# Designing a minibinder for a CdiI immunity protein domain

The target is a CdiI immunity protein domain-containing protein from Actinomycetes.

Target sequence: MIRDQVREFVRLGCPLPSEQDNSEEGDEAFDEMERALHAIEKPVTDEEARLLVTCFGDDDCFGLAWTLLHLVESAPSPVVTSRPADDANTWISRLWMRYQNSLAG

Starting binder: NPLSPKEEFEKRMKKYEGKEEGIKIIVKALKLLPPEYSSKLLDELIKKAESGTASEKEKKHLERYGKYSVLEALESGELDPDKVFALFQ

A model of the two together, with the target as the first chain:
């Protein structure tokens, strides 16, 4: 099940915009996307997490990538369950490392 | 109903919207974040703000970081709200 709030964010902000986009169009789109991201209520479903995990960009997106990461982590099951390649997206590697750390603790 | 730490930070920061004092509070809050939140761009922006060389666009970027990284860390329990709210004293 993928809720409408998740579909709306994906329409607006998948992948998350780069911090290096300095256009005025990018600024306006950013605000709408940010509101859609924060409208998603935790926990997400496993199906939602599998979609959301594809939305990471290459940078922090001013911190919104942390919001996205925590949404993915709120799912009942981990999405990243095997060690990613050394050149994988930083956020995928971070999800892996945080999952491994949760097993130790 | 009492405000969550996230809601309280948002409320206090509205008072400083567009003000230089707000940037100073944001920089101090960002330096309280766990090390995992560090990035090259964030560190560079903090240095520019502290040296007085941040452009208006870079100050807007700092405000976004302060809004989203600090709020997210407060909501997730990764940042001590007492330390953050002491910055408004």
């Amino acid at each position: 099940m993928i809720r409408d709030q998740v579909r709306e964010f994906v329409r607006l902000g998948c992948p998350l915009p780069s911090e290096q986009d300095n256009s005025e169009e990018g600024d306006e789109a950013f605000d709408e996307m940010e509101r859609a991201l924060h409208a998603i209520e935790k926990p997400v479903t496993d199906e939602e997490a599998r979609l959301l995990v594809t939305c990471f960009g290459d940078d922090d997106c001013f911190g919104l990538a942390w919001t996205l990461l925590h949404l993915v982590e709120s799912a009942p099951s981990p999405v990243v369950t095997s060690r990613p390649a050394d050149d994988a997206n930083t956020w995928i590697s971070r999800l892996w490392m945080r999952y491994q750390n949760s097993l130790a603790g | 109903n009492p405000l969550s730490p996230k809601e309280e930070f948002e409320k206090r920061m509205k008072k400083y919207e567009g003000k230089e004092e707000g940037i100073k509070i944001i920089v101090k809050a960002l330096k309280l974040l766990p090390p995992e939140y560090s990035s090259k761009l964030l560190d560079e922006l903090i240095k520019k703000a502290e040296s007085g060389t941040a452009s208006e666009k870079e100050k807007k970027h700092l405000e976004r970081y302060g809004k989203y990284s600090v709020l997210e860390a407060l909501e997730s329990g990764e940042l001590d709200p007492d330390k953050v709210f002491a910055l408004f004293q």

Every structure and binding outcome here comes from computation, not from experiment.

## The binder loop at positions 36 and 37

Round 1. The starting design is our first reference, and its Y37 rests against target W66. How does Y37R affect the favourability of binding?

Prediction: It goes down sharply, and the mutation is dropped. R37 still meets W66, but binder E36 loses its salt bridge to target R94, and binder S39 its hydrogen bond to target D60. A positive charge near the target's arginines may unsettle the loop.

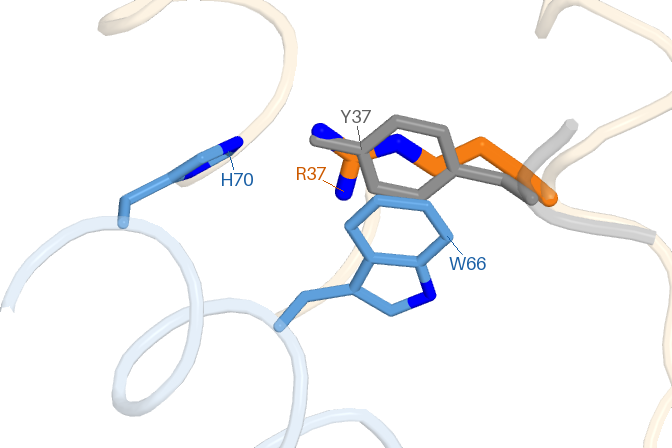
Y37R beside target W66 and H70, with the old side chain gray, the new one orange and target residues blue. Dashes in these pictures mark polar contacts in a single prediction; the text goes by what most predictions agree on, which may be fewer bonds.

Round 2. Binder E36 lies against target W66 and forms salt bridges with R94 and R98. Does the E36A variant outperform the reference?

Prediction: No, it underperforms, so E36 stays. Alanine still touches W66 and hydrogen-bonds to R94 through its backbone, but it cannot pair with either arginine's charge, which probably explains the loss.

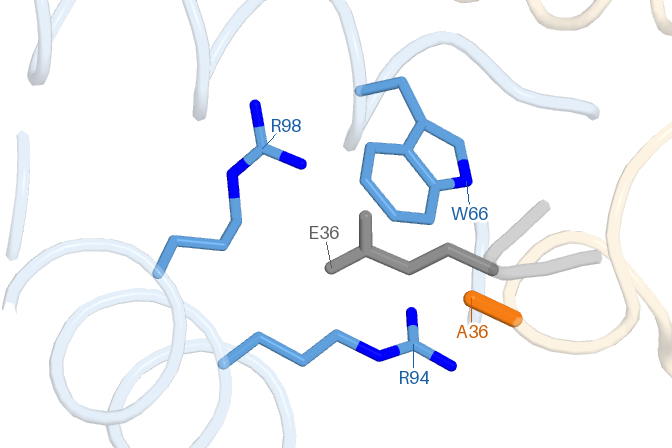
E36A with target W66, R94 and R98.

Round 3. Return to binder Y37 and its contact with target W66. What would you expect from Y37F, which removes only the hydroxyl?

Prediction: Expect weaker binding, so we keep tyrosine. The ring still meets W66, yet binder E36 again parts from target R94. The hydroxyl may help position the loop, though it has no evident target partner in this reference.

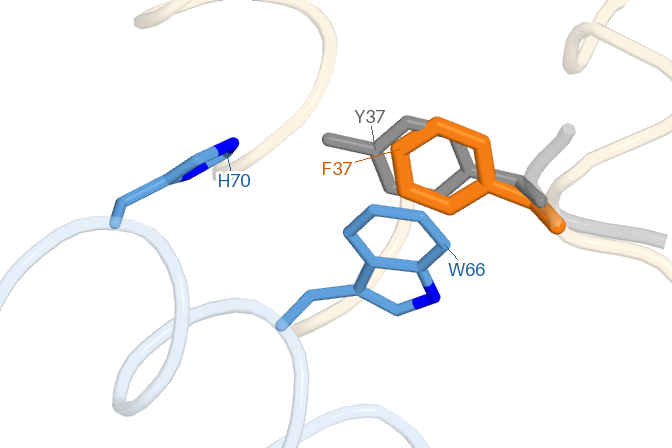
Y37F near target W66 and H70.

## Helix 4 and the nearby loops

Round 4. On binder helix 4, R64 pairs with target D27 and lies against F30 and F62. Binder E72 pairs with target K42, touches W66 and hydrogen-bonds to T67 and H70. What does R64Y/E72D do to the favourability of binding?

Prediction: It is about the same, and the reference stands. Y64 touches only F62. D72 loses K42 but keeps hydrogen bonds to T67 and H70, while binder S76 comes against H70. The remaining and new contacts may offset the missing salt bridges.

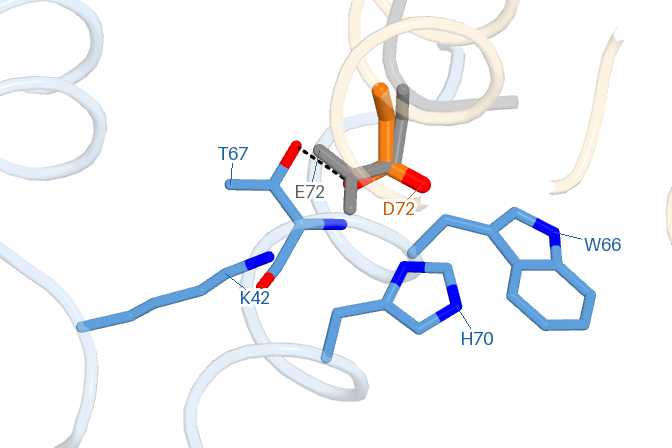
E72D, from R64Y/E72D, with target K42, W66, T67 and H70.

Round 5. Take binder R64 alone, stretched across target D27, F30 and F62. Does R64N outperform the reference?

Prediction: No, it binds less well in the model and is set aside. N64 retains only F30, and binder E72 loses its hydrogen bond to target H70. Since tyrosine also gave up the D27 salt bridge, a side chain large enough to reach F62 may matter more than charge.

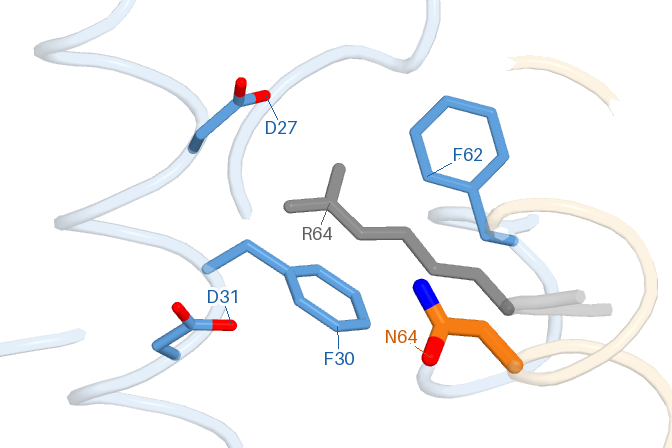
R64N among target D27, F30, D31 and F62.

Round 6. Binder E72 reaches target K42, W66, T67 and H70. What would you expect from E72D by itself, the same charge on a shorter arm?

Prediction: Expect roughly unchanged binding, with no change of reference. D72 keeps just the W66 contact and the H70 hydrogen bond, so the K42 salt bridge looks dispensable. This also suggests that R64Y is close to neutral in round 4.

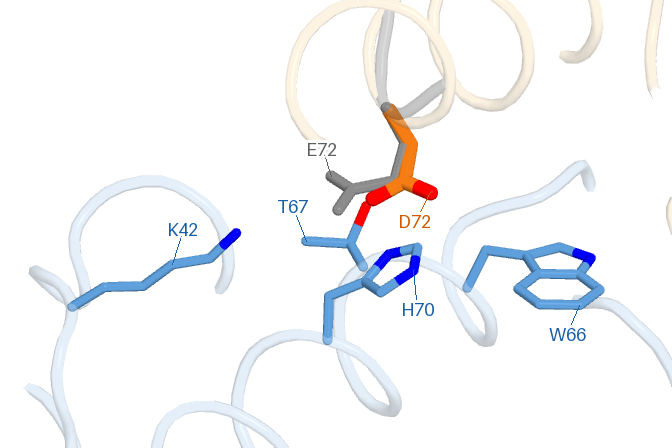
E72D alone, with target K42, W66, T67 and H70.

Round 7. Back in the loop, Y37A removes the binder ring that leans on target W66. How does the favourability of binding respond?

Prediction: It goes down, and Y37 remains. Alanine only grazes target D60, and binder E36 slips away from target W66 and R94. Every replacement so far disturbs E36, suggesting that tyrosine supports its neighbour.

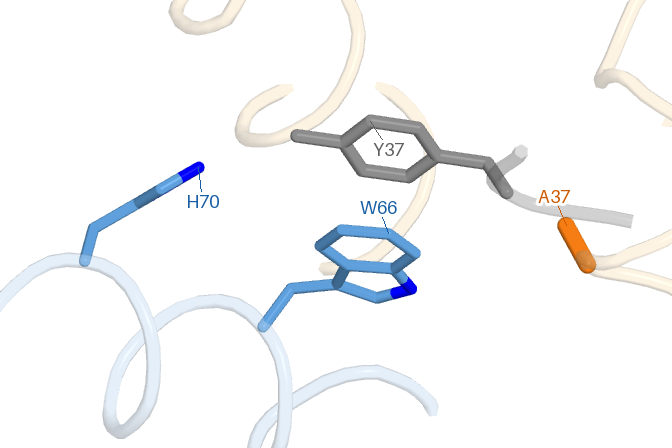
Y37A beside target W66 and H70.

Round 8. Binder Y68 covers a target patch made of F30, E34, H38, G63 and L64. Does Y68Q bind better than the reference?

Prediction: No, it falls far behind and is discarded. Q68 touches only E34, and binder E36 loses its salt bridges to target R94 and R98. Glutamine seems to surrender the ring's broad contact without making hydrogen bonds in return.

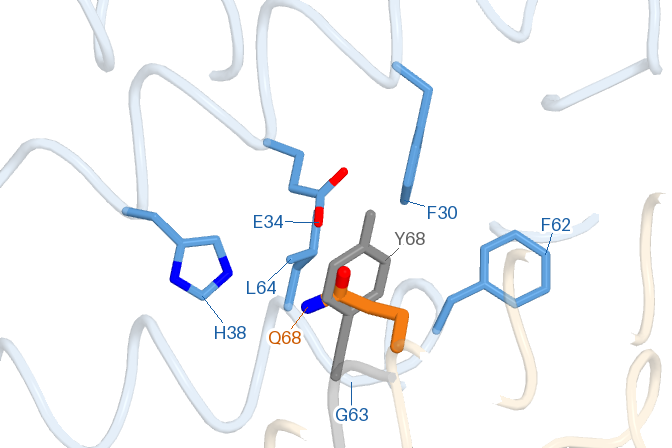
Y68Q with target F30, E34, H38, F62, G63 and L64.

Round 9. Binder E75 just brushes target K42, while binder E78, in the following loop, hydrogen-bonds to target H70 and pairs with R98. What would you expect from E75W/E78G?

Prediction: Expect much weaker binding, so neither mutation is kept. W75 settles against K42 and H70, but G78 makes no lasting contact, and binder E36 loses target R94. The missing acid, glycine's flexibility or tryptophan's bulk could be responsible, and this round cannot separate them.

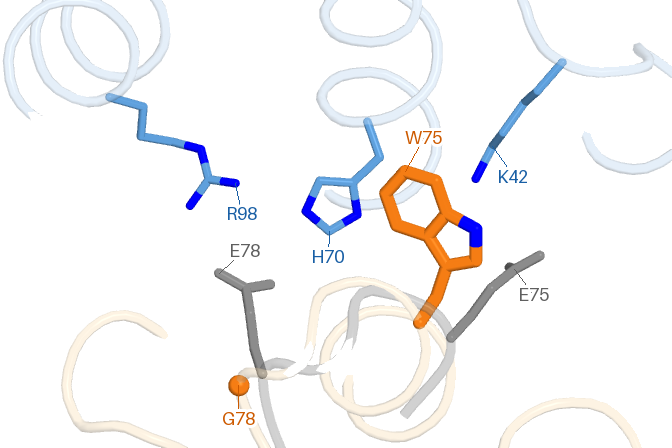
E75W/E78G with target K42, H70 and R98.

Round 10. Binder E72 forms a salt bridge with target K42 and contacts W66, T67 and H70. How is the favourability of binding affected by E72Q, which keeps the length but removes the charge?

Prediction: It goes down, leaving the reference as it is. Q72 still touches W66, T67 and H70 and hydrogen-bonds to H70, but the K42 salt bridge and T67 hydrogen bond disappear. Binder E78 also loses its bond to H70. Aspartate gave up those K42 and T67 links without penalty, so the cost may lie in changes around H70.

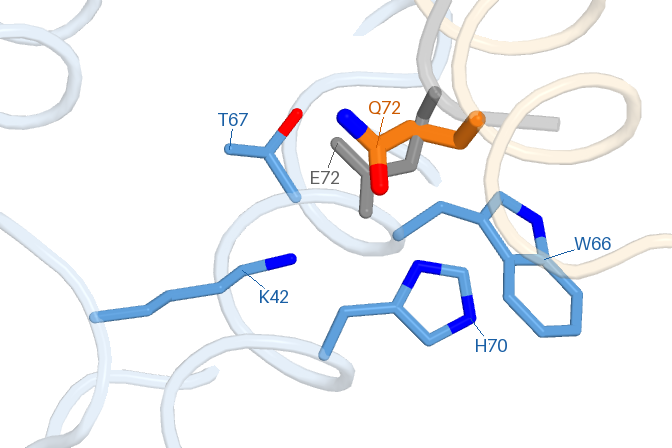
E72Q with target K42, W66, T67 and H70.

## The middle of helix 4

Round 11. Consider binder Y68 again, spread over target F30, E34, H38, G63 and L64. Does Y68N outperform the reference?

Prediction: Yes, it does, and it becomes the new reference. N68 hydrogen-bonds to target E34, H38 and the backbone of F62 while staying against G63 and L64. Binder K67 also gains a salt bridge to E34. Asparagine is one methylene shorter than glutamine, which apparently places its amide where these polar partners can use it.

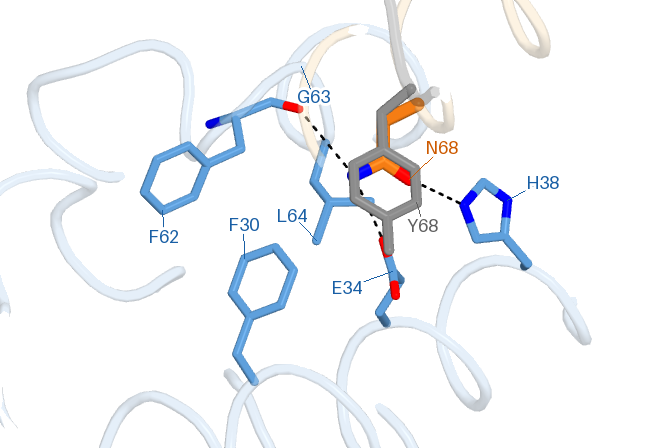
Y68N with target F30, E34, H38, F62, G63 and L64.

Round 12. In this reference, binder Y65 hydrogen-bonds to target E19 and lies on the loop residues D60, F62 and G63. What would you expect from Y65W?

Prediction: Expect stronger binding, so Y65W joins Y68N in the reference. W65 gives up the E19 bond, keeps the loop contacts and forms a backbone-to-backbone hydrogen bond with F62. Farther away, binder E36 nestles against target R94 and R98, and binder Y37 hydrogen-bonds to target H70. The larger ring may seat the whole binder more favourably.

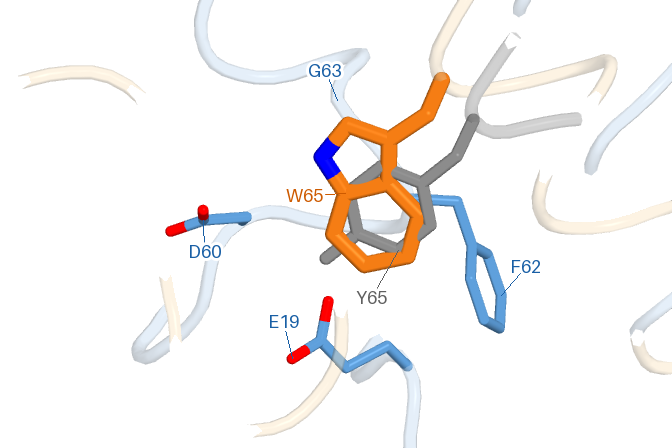
Y65W with target E19, D60, F62 and G63.

## Helix 2 and the contacts around target H70

Round 13. Binder L30 sits in helix 2 and has no sustained contact with the target. What does L30M do to the favourability of binding?

Prediction: It drops steeply, and leucine stays. M30 makes no lasting contact either, so direct contacts do not explain the result. Binder E36 loses its salt bridge to target R94 and its close fit against R94 and R98, hinting that altered packing within the binder shifts the loop.

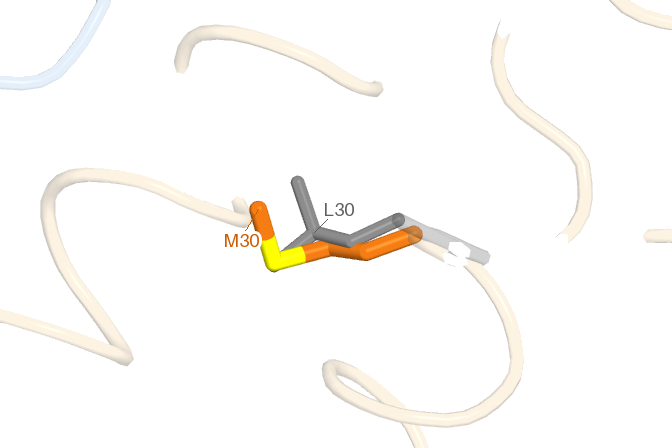
L30M, with no target residue close enough to be drawn.

Round 14. Binder I26, also in helix 2, has no regular target partner, while binder E72 now pairs with target K42 and touches T67 and H70. Does I26L/E72Q outperform the reference?

Prediction: Yes, and both mutations enter the reference. L26 stays off the interface, while Q72 hydrogen-bonds to K42 and still touches T67 and H70. Binder Y37 now leans on target H70, binder S69 meets target W66, and the backbone of binder N68 bonds to target T67. E72Q was unfavourable in round 10, so the difference could come from I26L, from the Y65W/Y68N background, or from both. Neither new mutation can take the credit alone.

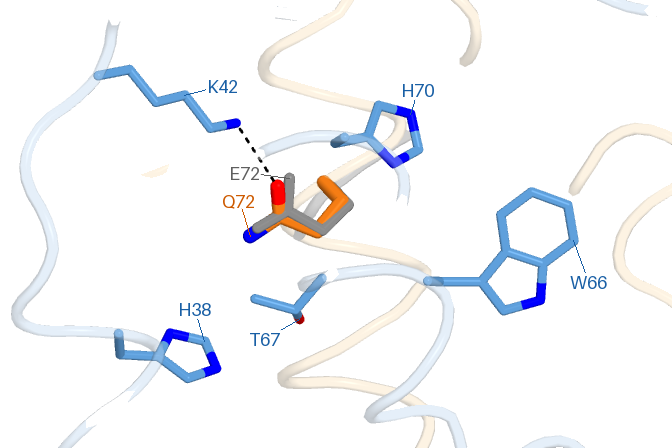
E72Q, from I26L/E72Q, with target H38, K42, W66, T67 and H70.

## The charged edges and the target's F62 loop

Round 15. Binder E36 still touches target W66 and forms salt bridges with R94 and R98. What would you expect from E36N?

Prediction: Expect weaker binding, so glutamate is retained. The shorter, neutral N36 makes only glancing contact with these residues. As with alanine, the likely problem is the lack of a negative charge within reach of the arginines.

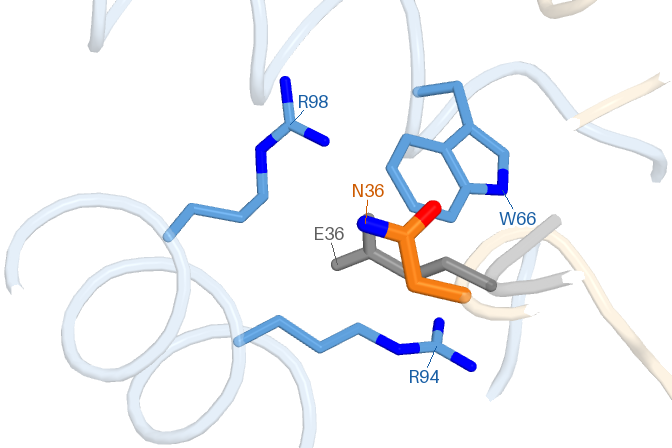
E36N with target W66, R94 and R98.

Round 16. Binder W65 covers target D60, F62 and G63, with its backbone bonded to that of F62. How does the reversal W65Y affect the favourability of binding?

Prediction: It goes down, and tryptophan stays. Y65 regains the hydrogen bond to target E19 and keeps the loop contacts, including the backbone bond, so that bond cannot by itself explain tryptophan's advantage. Binder Y37 no longer leans on target H70, nor binder S69 on target W66, again suggesting that the larger ring influences how the binder sits.

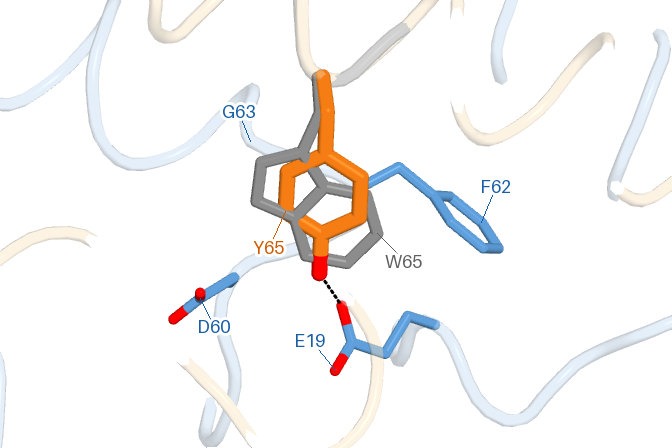
W65Y with target E19, D60, F62 and G63.

Round 17. Binder K60, on helix 4, forms salt bridges with target D27 and D31. Does K60R outperform the reference?

Prediction: No, they perform alike, and lysine is kept. R60 pairs only with D27, while binder W65 picks up target E19 and binder N68 comes against target T67. The positive charge is preserved, and these small exchanges probably balance out.

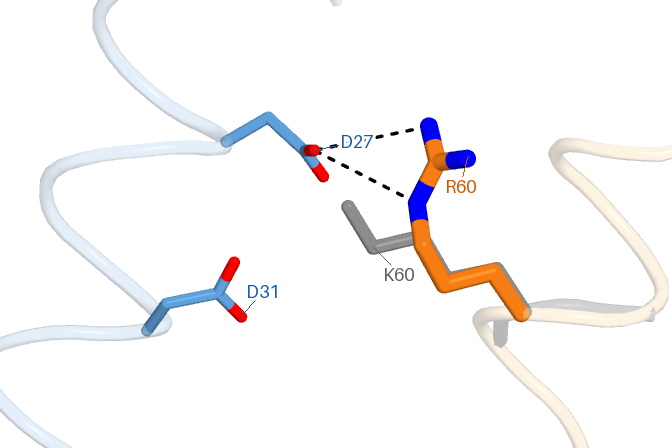
K60R with target D27 and D31.

## The whole interface

The best design is the reference from round 14, carrying I26L/Y65W/Y68N/E72Q. It is predicted to bind far better than the starting design, and its interface is modelled with confidence.

Final binder: NPLSPKEEFEKRMKKYEGKEEGIKILVKALKLLPPEYSSKLLDELIKKAESGTASEKEKKHLERWGKNSVLQALESGELDPDKVFALFQ

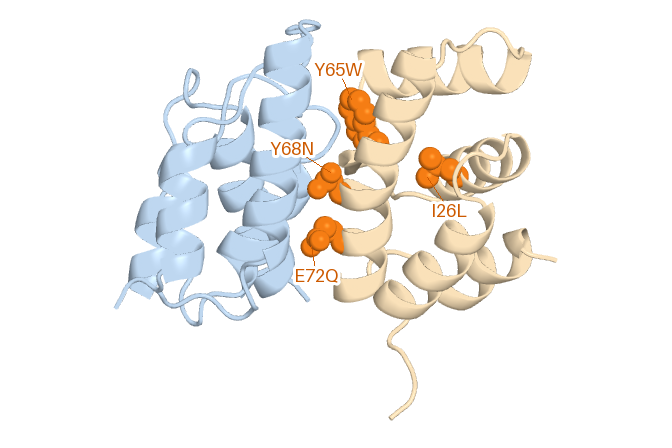
The final complex, with the target pale blue, the binder pale orange and the side chains that differ from the start as orange spheres.

So what does this target want from a binder? At the centre, the predictions favour tryptophan at binder position 65, lying over target D60, F62 and G63. Beside it they favour asparagine at binder position 68, hydrogen-bonding to target E34 and H38. Reach seems decisive there, since glutamine fares far worse than the original tyrosine.

On the target's basic edge, they favour glutamate at binder position 36 to pair with target R94 and R98, supported by tyrosine at 37 against target W66 and H70. The acidic edge, target D27 and D31, is met by binder K60 and R64. Arginine serves equally at 60, and position 64 appears to need enough size to reach target F62. Binder position 72 suits a polar side chain near target H70: either acid works in the starting design, while glutamine is favoured only in the company of the other final mutations.

The predictions argue against neutralising binder E36, replacing Y37, shortening R64 to asparagine or introducing E75W/E78G. They also favour keeping binder L30, where even a conservative change away from the interface carries a large computed cost.